Substitutions in a minibinder against a flavodoxin-like protein

The target is a flavodoxin-like fold domain-containing protein from Cyanobacteriota.

Target sequence: MKKVLVVLAHPNFEKSRGNRALIEAICELPSVTIHHLYKQYSQWQIDVQAEQALLIQQDLIVFQHPLYWYSVPPLLKKWMDDVLTFGFAFGQDGTALKGKELMPVITTGGLPELYAAGGGANFTISELLRPIQQTATFCGMGYKTPFVVYGFLPQELEIPGAITDEQLFQEANRYRQFLQHYMAG

Starting binder sequence: GPIDTAKELARKFAKVLAKKYSKDGEVKGLDIEQKDDKTVVADVVLDPDNSARVIITVEPLAKPGKILVTVQSFNKNGEPLGIPLPIYLPKSN

Predicted starting complex, target first:
């Protein structure tokens, strides 16, 4: 059974409607490890050896986070900078991640039409995440299509197209089913 | 029209701000003004010593029946309360 590490990066996870629902759907799966980055590193002092030891054991690395300024939250960026080192993730003898896979799992307040040419954000989520894709590729990892859940707008605004609780439940089930199929293969 | 939609959004966003920043979660005062043909400004009283300003801009889209609305909010000192929030809305609301 393939092993999945979910690197969860949310600075205020307990108040995240979307990320909580996604984690709740998958947290009891037998080969899934949930790594709460902001909880583990409240002082932002990354234990690089511990992180590298954890990564070696995994087949799929999931970066689960909200979209902040079209990118990752800052502690996830620090994690990448500190952990993906010469001799481990790249460079001479740096083959530890080769053949593993990386998948972004993204939540965003924007509706899908925002993320298109002429849509206000002008780029799809996949285009905005090119630096993450290139990071995965440079480290020898396969890159899976980002799993994106849109429409996390304040419910008080009553915006047409904002994600409903029923739709969120369906997305959380789709996430769980994806990881179940991945682990079985 | 689009300005009426922006004014309604301003009323709703005042409630969002009150839930986040007021002591009892209630809007204590609200003044909404159209600044020009694309802009609505709302002044929101949250507590006696705590207020916010919401600026809503409206842009037409090429797609029929939809507009792009951008919501920005600021505390009483003019500091942003978050990043701009772009929202697609139907034109007729």
């Amino acid at each position: 059974m393939k092993k999945v590490l979910v690197v969860l990066a949310h600075p205020n996870f307990e108040k995240s409607r979307g990320n909580r629902a996604l984690i709740e759907a998958i947290c009891e799966l037998p080969s899934v490890t949930i790594h709460h980055l902001y909880k583990q590193y409240s002082q932002w002092q990354i234990d690089v050896q511990a992180e590298q030891a954890l990564l070696i054991q995994q087949d799929l690395i999931v970066f689960q986070h909200p979209l902040y300024w079209y990118s990752v939250p800052p502690l996830l960026k620090k994690w990448m900078d500190d952990v993906l080192t010469f001799g481990f993730a790249f460079g001479q003898d740096g083959t530890a991640l080769k053949g593993k896979e990386l998948m972004p799992v993204i939540t965003t307040g924007g509706l899908p039409e925002l993320y298109a040419a002429g849509g206000g954000a002008n780029f799809t989520i996949s285009e905005l995440l090119r630096p993450i894709q290139q990071t995965a590729t440079f480290c020898g990892m396969g890159y899976k299509t980002p799993f994106v859940v849109y429409g996390f707008l304040p419910q008080e605004l009553e915006i047409p197209g904002a994600i409903t609780d029923e739709q969120l439940f369906q997305e959380a089930n789709r996430y769980r089913q994806f990881l179940q199929h991945y682990m079985a293969g | 029209g689009p300005i009426d939609t922006a004014k309604e959004l301003a009323r709703k966003f005042a409630k969002v701000l009150a839930k986040k920043y007021s002591k009892d979660g209630e809007v204590k005062g609200l003044d909404i003004e159209q600044k020009d043909d694309k802009t609505v400004v709302a002044d929101v009283v949250l507590d006696p010593d705590n207020s916010a300003r919401v600026i809503i801009t409206v842009e037409p889209l090429a797609k029929p029946g939809k507009i792009l609305v951008t919501v920005q909010s600021f505390n009483k000192n003019g500091e942003p309360l978050g990043i701009p929030l772009p929202i697609y809305l139907p034109k007729s609301n």

All structures and effects on binding here are computed rather than measured, and may be mistaken.

What does I83L/L85F do to the starting binder? Result: the design ranks far lower. At the start, binder Ile83, in a loop, rests against target Trp69, and binder Leu85, on strand 5, meets target Leu153. The variant cannot be placed reliably on the target, so its contacts are unknown. Both new side chains are still hydrophobic, which suggests a problem of shape or size. The starting binder remains the incumbent, the best design so far and the one to which new substitutions are made.

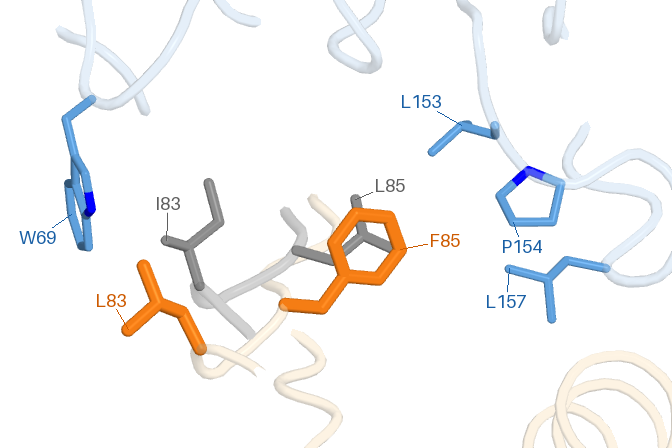
I83L/L85F is shown near target Trp69, Leu153, Pro154 and Leu157, with old side chains gray, new ones orange and target residues blue. Dashes in these pictures mark polar contacts in a single prediction; a bond that most other predictions lack is treated as absent in the text.

How does I87M/Y88K, on strand 5, compare? Result: it is far inferior by the score, and the incumbent stays. Binder Ile87 sits against target Leu153 and Ile159, while binder Tyr88 lies along target Glu113, Leu114 and Gly119, hydrogen bonding to that glycine's backbone. Lysine might seem a natural partner for the glutamate, yet no dependable complex emerges. Two flexible chains may fit this surface less well than a branched side chain and a ring.

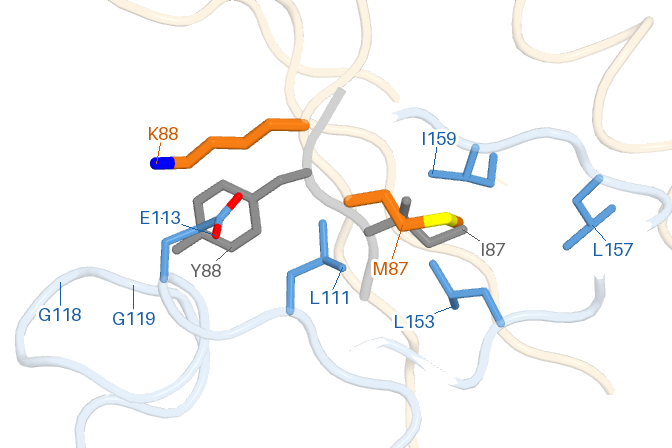
I87M/Y88K appears with target Glu113, Gly119, Leu153 and Ile159.

What happens with K63D/L85F? Result: the pair is computed to be unfavorable and is dropped. Binder Lys63, in a loop, only grazes target Glu113, and aspartate would put a like charge near that acid. Phenylalanine again enlarges the binder side chain facing target Leu153. Either could hurt, but the variant's placement is uncertain, and L85F has not been tested apart from another substitution.

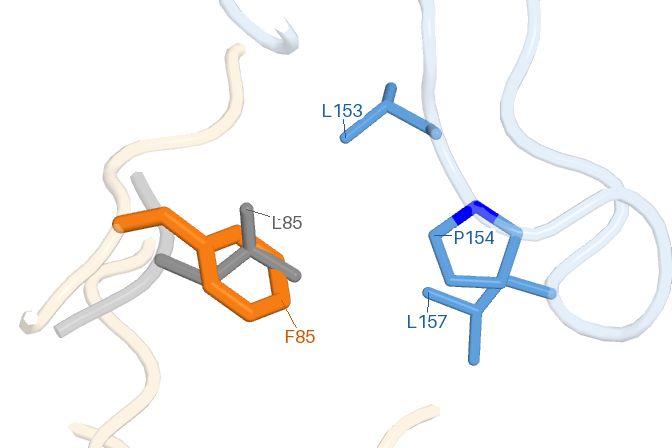
L85F is drawn beside target Leu153, Pro154 and Leu157.

Where does K12I/I87V rank? Result: far lower than the incumbent, which stands. Binder Lys12, on helix 1, lies against target Leu157 and Glu158 and forms a salt bridge with the latter. Isoleucine cannot supply that charge, and valine at binder position 87 offers one carbon less to target Leu153 and Ile159. Both losses are plausible causes, though there is no trustworthy model of the new complex to confirm them.

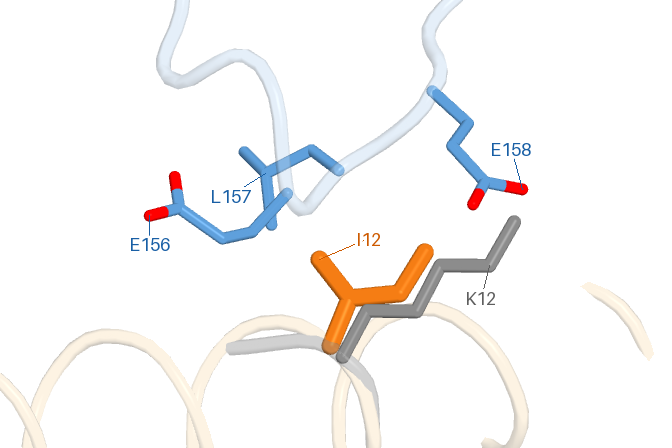
K12I, with the variant laid onto the earlier design's pose, is shown near target Glu156, Leu157 and Glu158.

Is L68F/P84T favorable or unfavorable? Result: it is computed to be unfavorable, and neither substitution is kept. Binder Leu68, on strand 4, brushes target Leu114 and Gly120, and binder Pro84, in a loop, has only glancing contact with target Trp69. The variant has no well-defined position on the target, and such light contacts do little to explain why. Added bulk or a looser loop might be responsible.

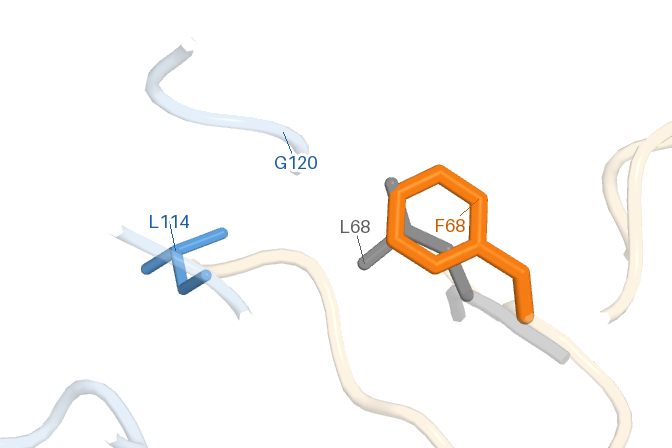
L68F is seen with target Leu114 and Gly120.

What comes of K12I/V16I, both on helix 1? Result: the design is much inferior by the score and is set aside. Binder Val16 nestles among target Pro154, Glu156 and Leu157, where an extra carbon may be hard to accommodate. Binder position 12 once more loses the charge that pairs with target Glu158. These readings rest on the old contacts, since the new arrangement is unresolved.

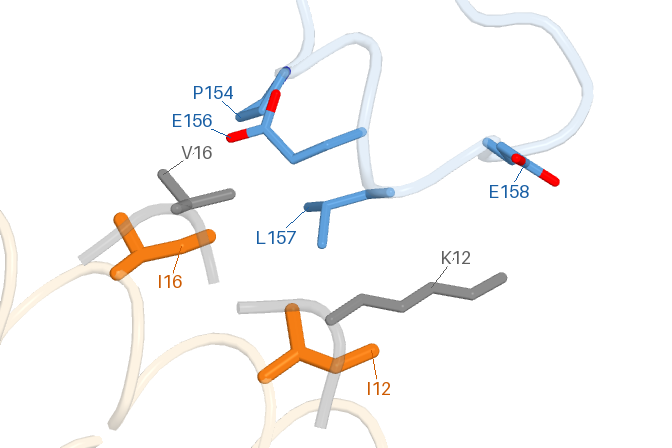
K12I/V16I is pictured with target Pro154, Glu156, Leu157 and Glu158.

How does L9G/K66R fare? Result: it ranks far lower, leaving the incumbent in place. Binder Leu9, on helix 1, leans on target Leu157, and binder Lys66, on strand 4, forms a salt bridge with target Glu113. Arginine keeps the charge, whereas glycine removes a hydrophobic side chain and tends to destabilize helices. That makes glycine the likelier culprit, although the substitutions come together and yield no reliable complex.

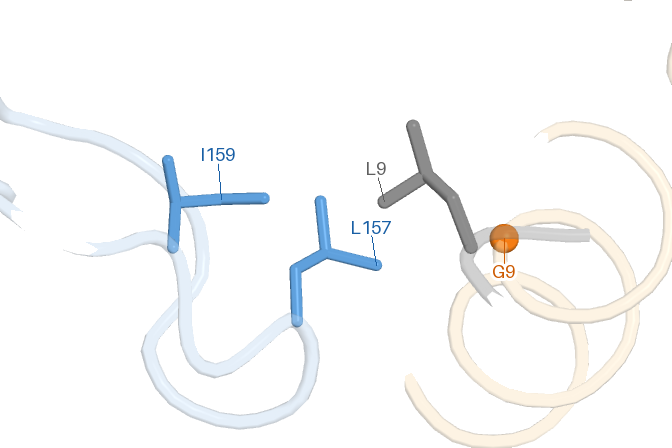
L9G is shown alongside target Leu157 and Ile159.

What does P86A/Y88Q do on strand 5? Result: the design ranks far higher and becomes the incumbent. Where binder Pro86 presses against target Leu114, Ala86 only skims that residue and target Gly110. Binder Gln88 keeps the tyrosine's contacts with target Glu113 and Leu114, but its hydrogen bond goes to the backbone of target Gly120 instead of Gly119. Elsewhere, binder Lys12, Leu68 and Ile83 gain contacts with target Glu156, Gly120 and Tyr68, respectively.

Alanine restores the backbone NH that proline lacks, which may suit a strand, and glutamine is a slimmer partner for a glycine-rich loop. Together they may let the binder settle more snugly, though neither can be credited alone.

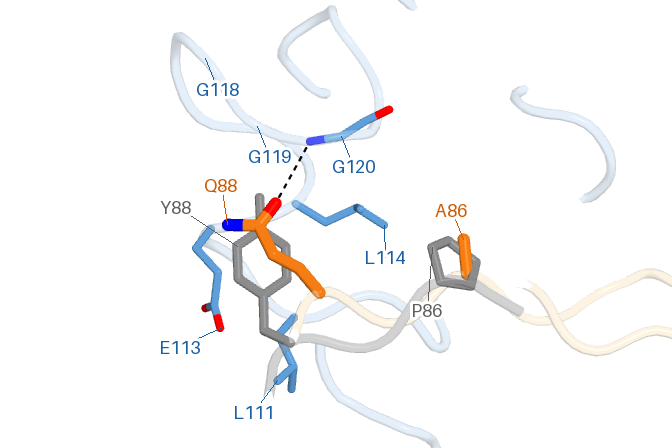
P86A/Y88Q appears with target Glu113, Leu114, Gly119 and Gly120.

How does F13L/L61K compare with this incumbent? Result: it is computed to be strongly unfavorable and is not retained. Binder Phe13, on helix 1, contacts target Leu157, and leucine may lack the reach to do so as well. Binder Leu61, in a loop, just reaches target Gly120, which offers lysine no opposite charge. The modelled complex is too uncertain to separate these possibilities.

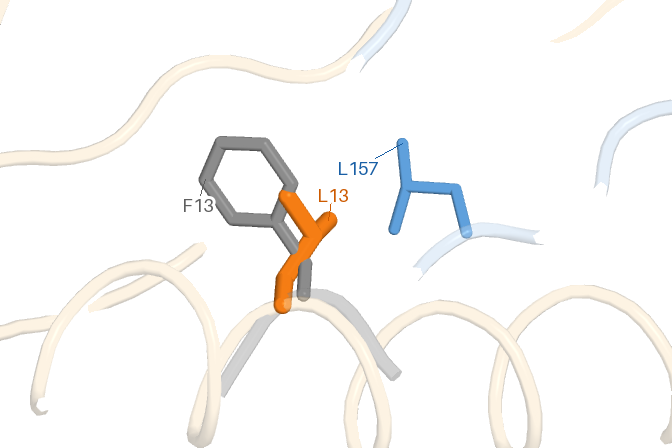
F13L is drawn next to target Leu157.

What is the effect of I87K/Q88R? Result: the design is far inferior by the score, so the incumbent holds. Binder Ile87 touches target Ile159, a hydrophobic neighbor poorly suited to a charged lysine. Arginine is longer than binder Gln88 and may be unable to reproduce its hydrogen bond to the backbone of target Gly120. No convincing bound arrangement is found.

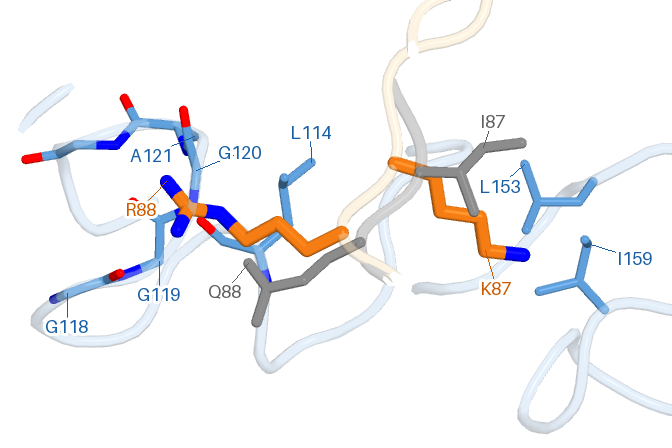
I87K/Q88R, with the variant laid onto the earlier design's pose, is shown near target Leu114, Gly120, Leu153 and Ile159.

Where does F13M/I83Q rank? Result: higher, and both substitutions are carried forward. Binder Met13 meets target Leu157 as the phenylalanine does, and binder Gln83 takes over the isoleucine's contact with target Tyr68. With the partners unchanged, the contacts do not explain the gain. Perhaps methionine combines reach with adaptability, or a polar glutamine is more comfortable in this loop.

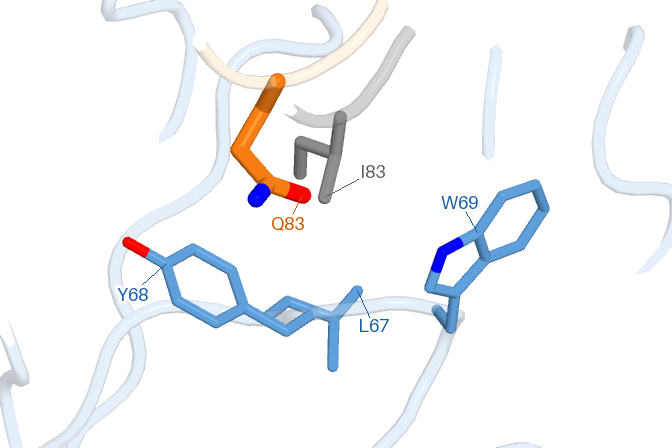
I83Q is seen beside target Leu67, Tyr68 and Trp69.

What happens with K20E/V71I? Result: the pair is computed to be favorable and gives a new incumbent. Neither binder Lys20, on helix 1, nor binder Val71, on strand 4, has a consistent target partner. After substitution, Glu20 forms a salt bridge with target Lys15, and Ile71 lightly brushes target Leu157. Turning a like charge into an opposite one is an appealing explanation, but the larger isoleucine may contribute too.

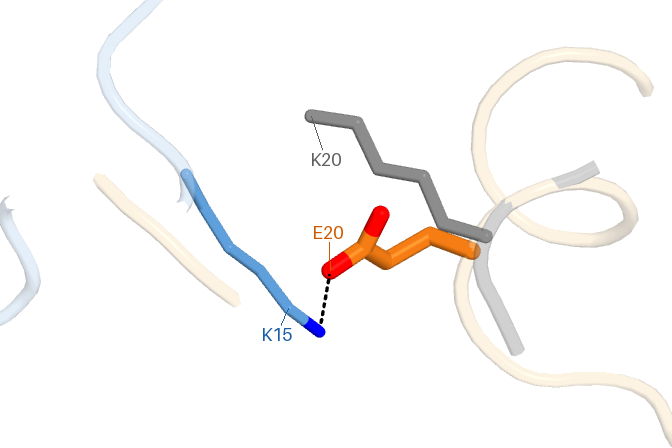
K20E is pictured with target Lys15.

Is E20Y/L61A superior or inferior? Result: it is inferior by the score and is discarded. Binder Tyr20 loses the salt bridge to target Lys15 and finds no lasting replacement, while binder Ala61 gives up the leucine's faint contact with target Gly120. A salt bridge between binder Lys66 and target Glu113 appears, apparently without making up the difference. The outcome fits a useful role for Glu20, although position 20 again changes in company.

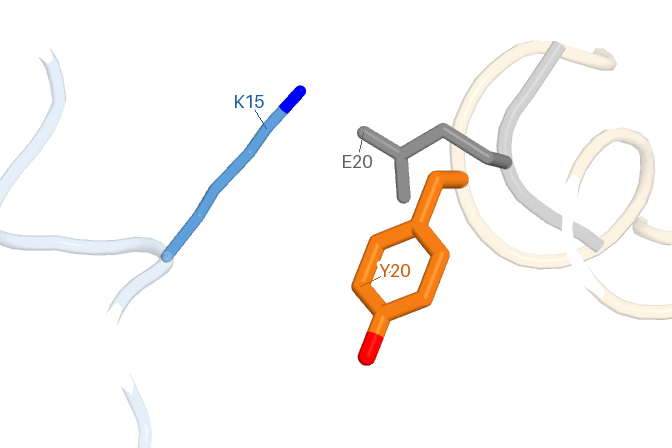
E20Y is shown next to target Lys15.

How does M13V/Q88R fare? Result: the design ranks far lower, and the incumbent is unchanged. Valine is shorter than binder Met13 and less suited to a helix, so the contact with target Leu157 may suffer. Arginine replaces binder Gln88, which touches target Glu113 and hydrogen bonds to the backbone of target Gly120. The new contacts cannot be modelled with assurance. Positive charge at binder position 88 has repeatedly accompanied a large loss despite the nearby glutamate, though always with a second substitution.

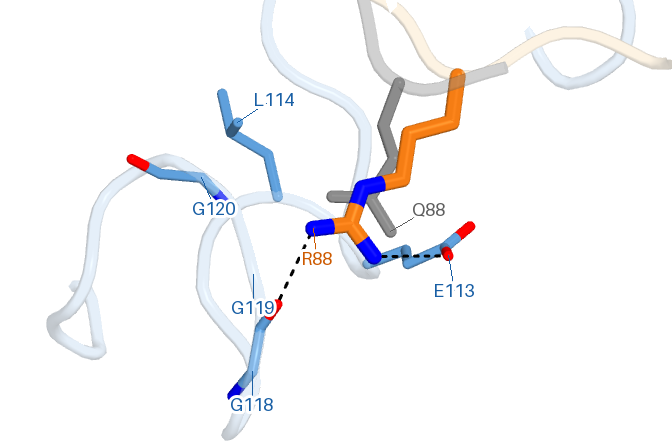
Q88R appears with target Glu113, Leu114, Gly119 and Gly120.

What comes of K12L/L85P? Result: it is computed to be highly unfavorable and is not adopted. Binder Leu12 still touches target Leu157, but loses the lysine's contact with target Glu156 and its salt bridge to target Glu158. Binder position 85 switches from target Pro154 to Leu153, and neighboring binder Pro84 loses its contact with target Trp69. The missing charge pair could account for the drop, as could a proline distorting strand 5.

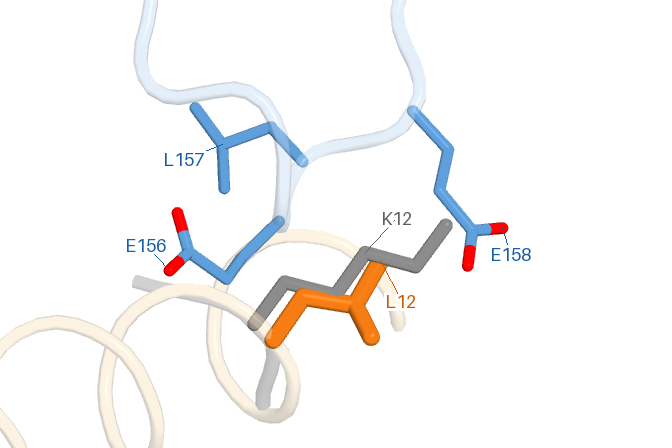
K12L is drawn with target Glu156, Leu157 and Glu158.

What does Q83F/I87L do? Result: the design ranks lower, and the incumbent stays. Binder Phe83 keeps the contact with target Tyr68 and adds target Trp69, while binder Leu87 meets target Leu153 and Ile159 just as isoleucine does. Binder Lys12 gains packing against target Glu158, but binder Leu68 parts from target Gly120. The contacts offer no clear explanation, and they show that touching an additional aromatic residue does not guarantee a higher rank.

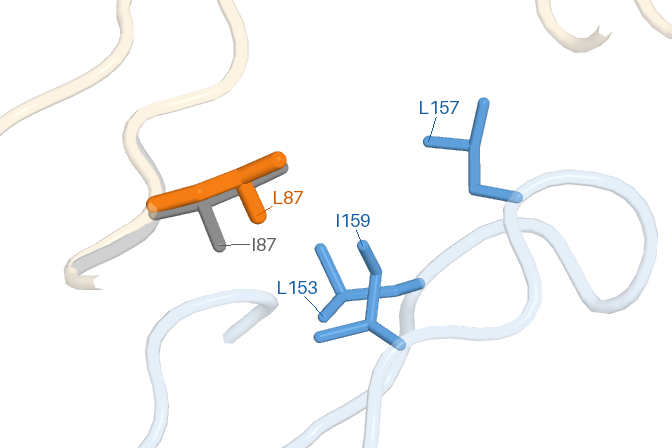
I87L is seen alongside target Leu153, Leu157 and Ile159.

The best design overall carries F13M/K20E/V71I/I83Q/P86A/Y88Q. It ranks far higher than the starting binder, and its interface is predicted with confidence.

Final binder sequence: GPIDTAKELARKMAKVLAKEYSKDGEVKGLDIEQKDDKTVVADVVLDPDNSARVIITVEPLAKPGKILVTIQSFNKNGEPLGQPLAIQLPKSN

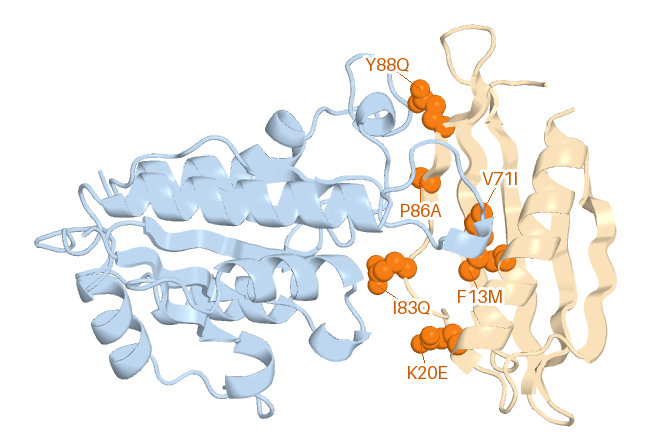
The whole final complex is shown with the target pale blue, the binder pale orange and the side chains that differ from the start as orange spheres.

What, then, does this target want from a binder? On helix 1, the predictions favor hydrophobic side chains flanked by matched charges. Binder Leu9 and Met13 cover target Leu157, and binder Val16 meets target Pro154 and Glu156. Binder Lys12, Lys19 and Glu20 pair with target Glu158, Glu156 and Lys15, respectively.

On strand 5, they favor aliphatic side chains, with binder Leu85, Ile87 and Leu89 against the patch formed by target Leu153, Pro154 and Ile159. They also favor a small alanine at binder position 86 together with a neutral glutamine at 88 that hydrogen bonds to the backbone of target Gly120. Binder Leu68, Gln83 and Pro84 complete the interface at target Gly120, Tyr68 and Trp69, respectively.

Because the substitutions come in pairs, the cautions are inferences. The predictions lean against a hydrophobic replacement for binder Lys12, glycine at 9, leucine or valine at 13, phenylalanine or proline at 85, and positive charge at 88. Every design that replaces binder Ile87 also ranks lower, even when the replacement is a close chemical relative.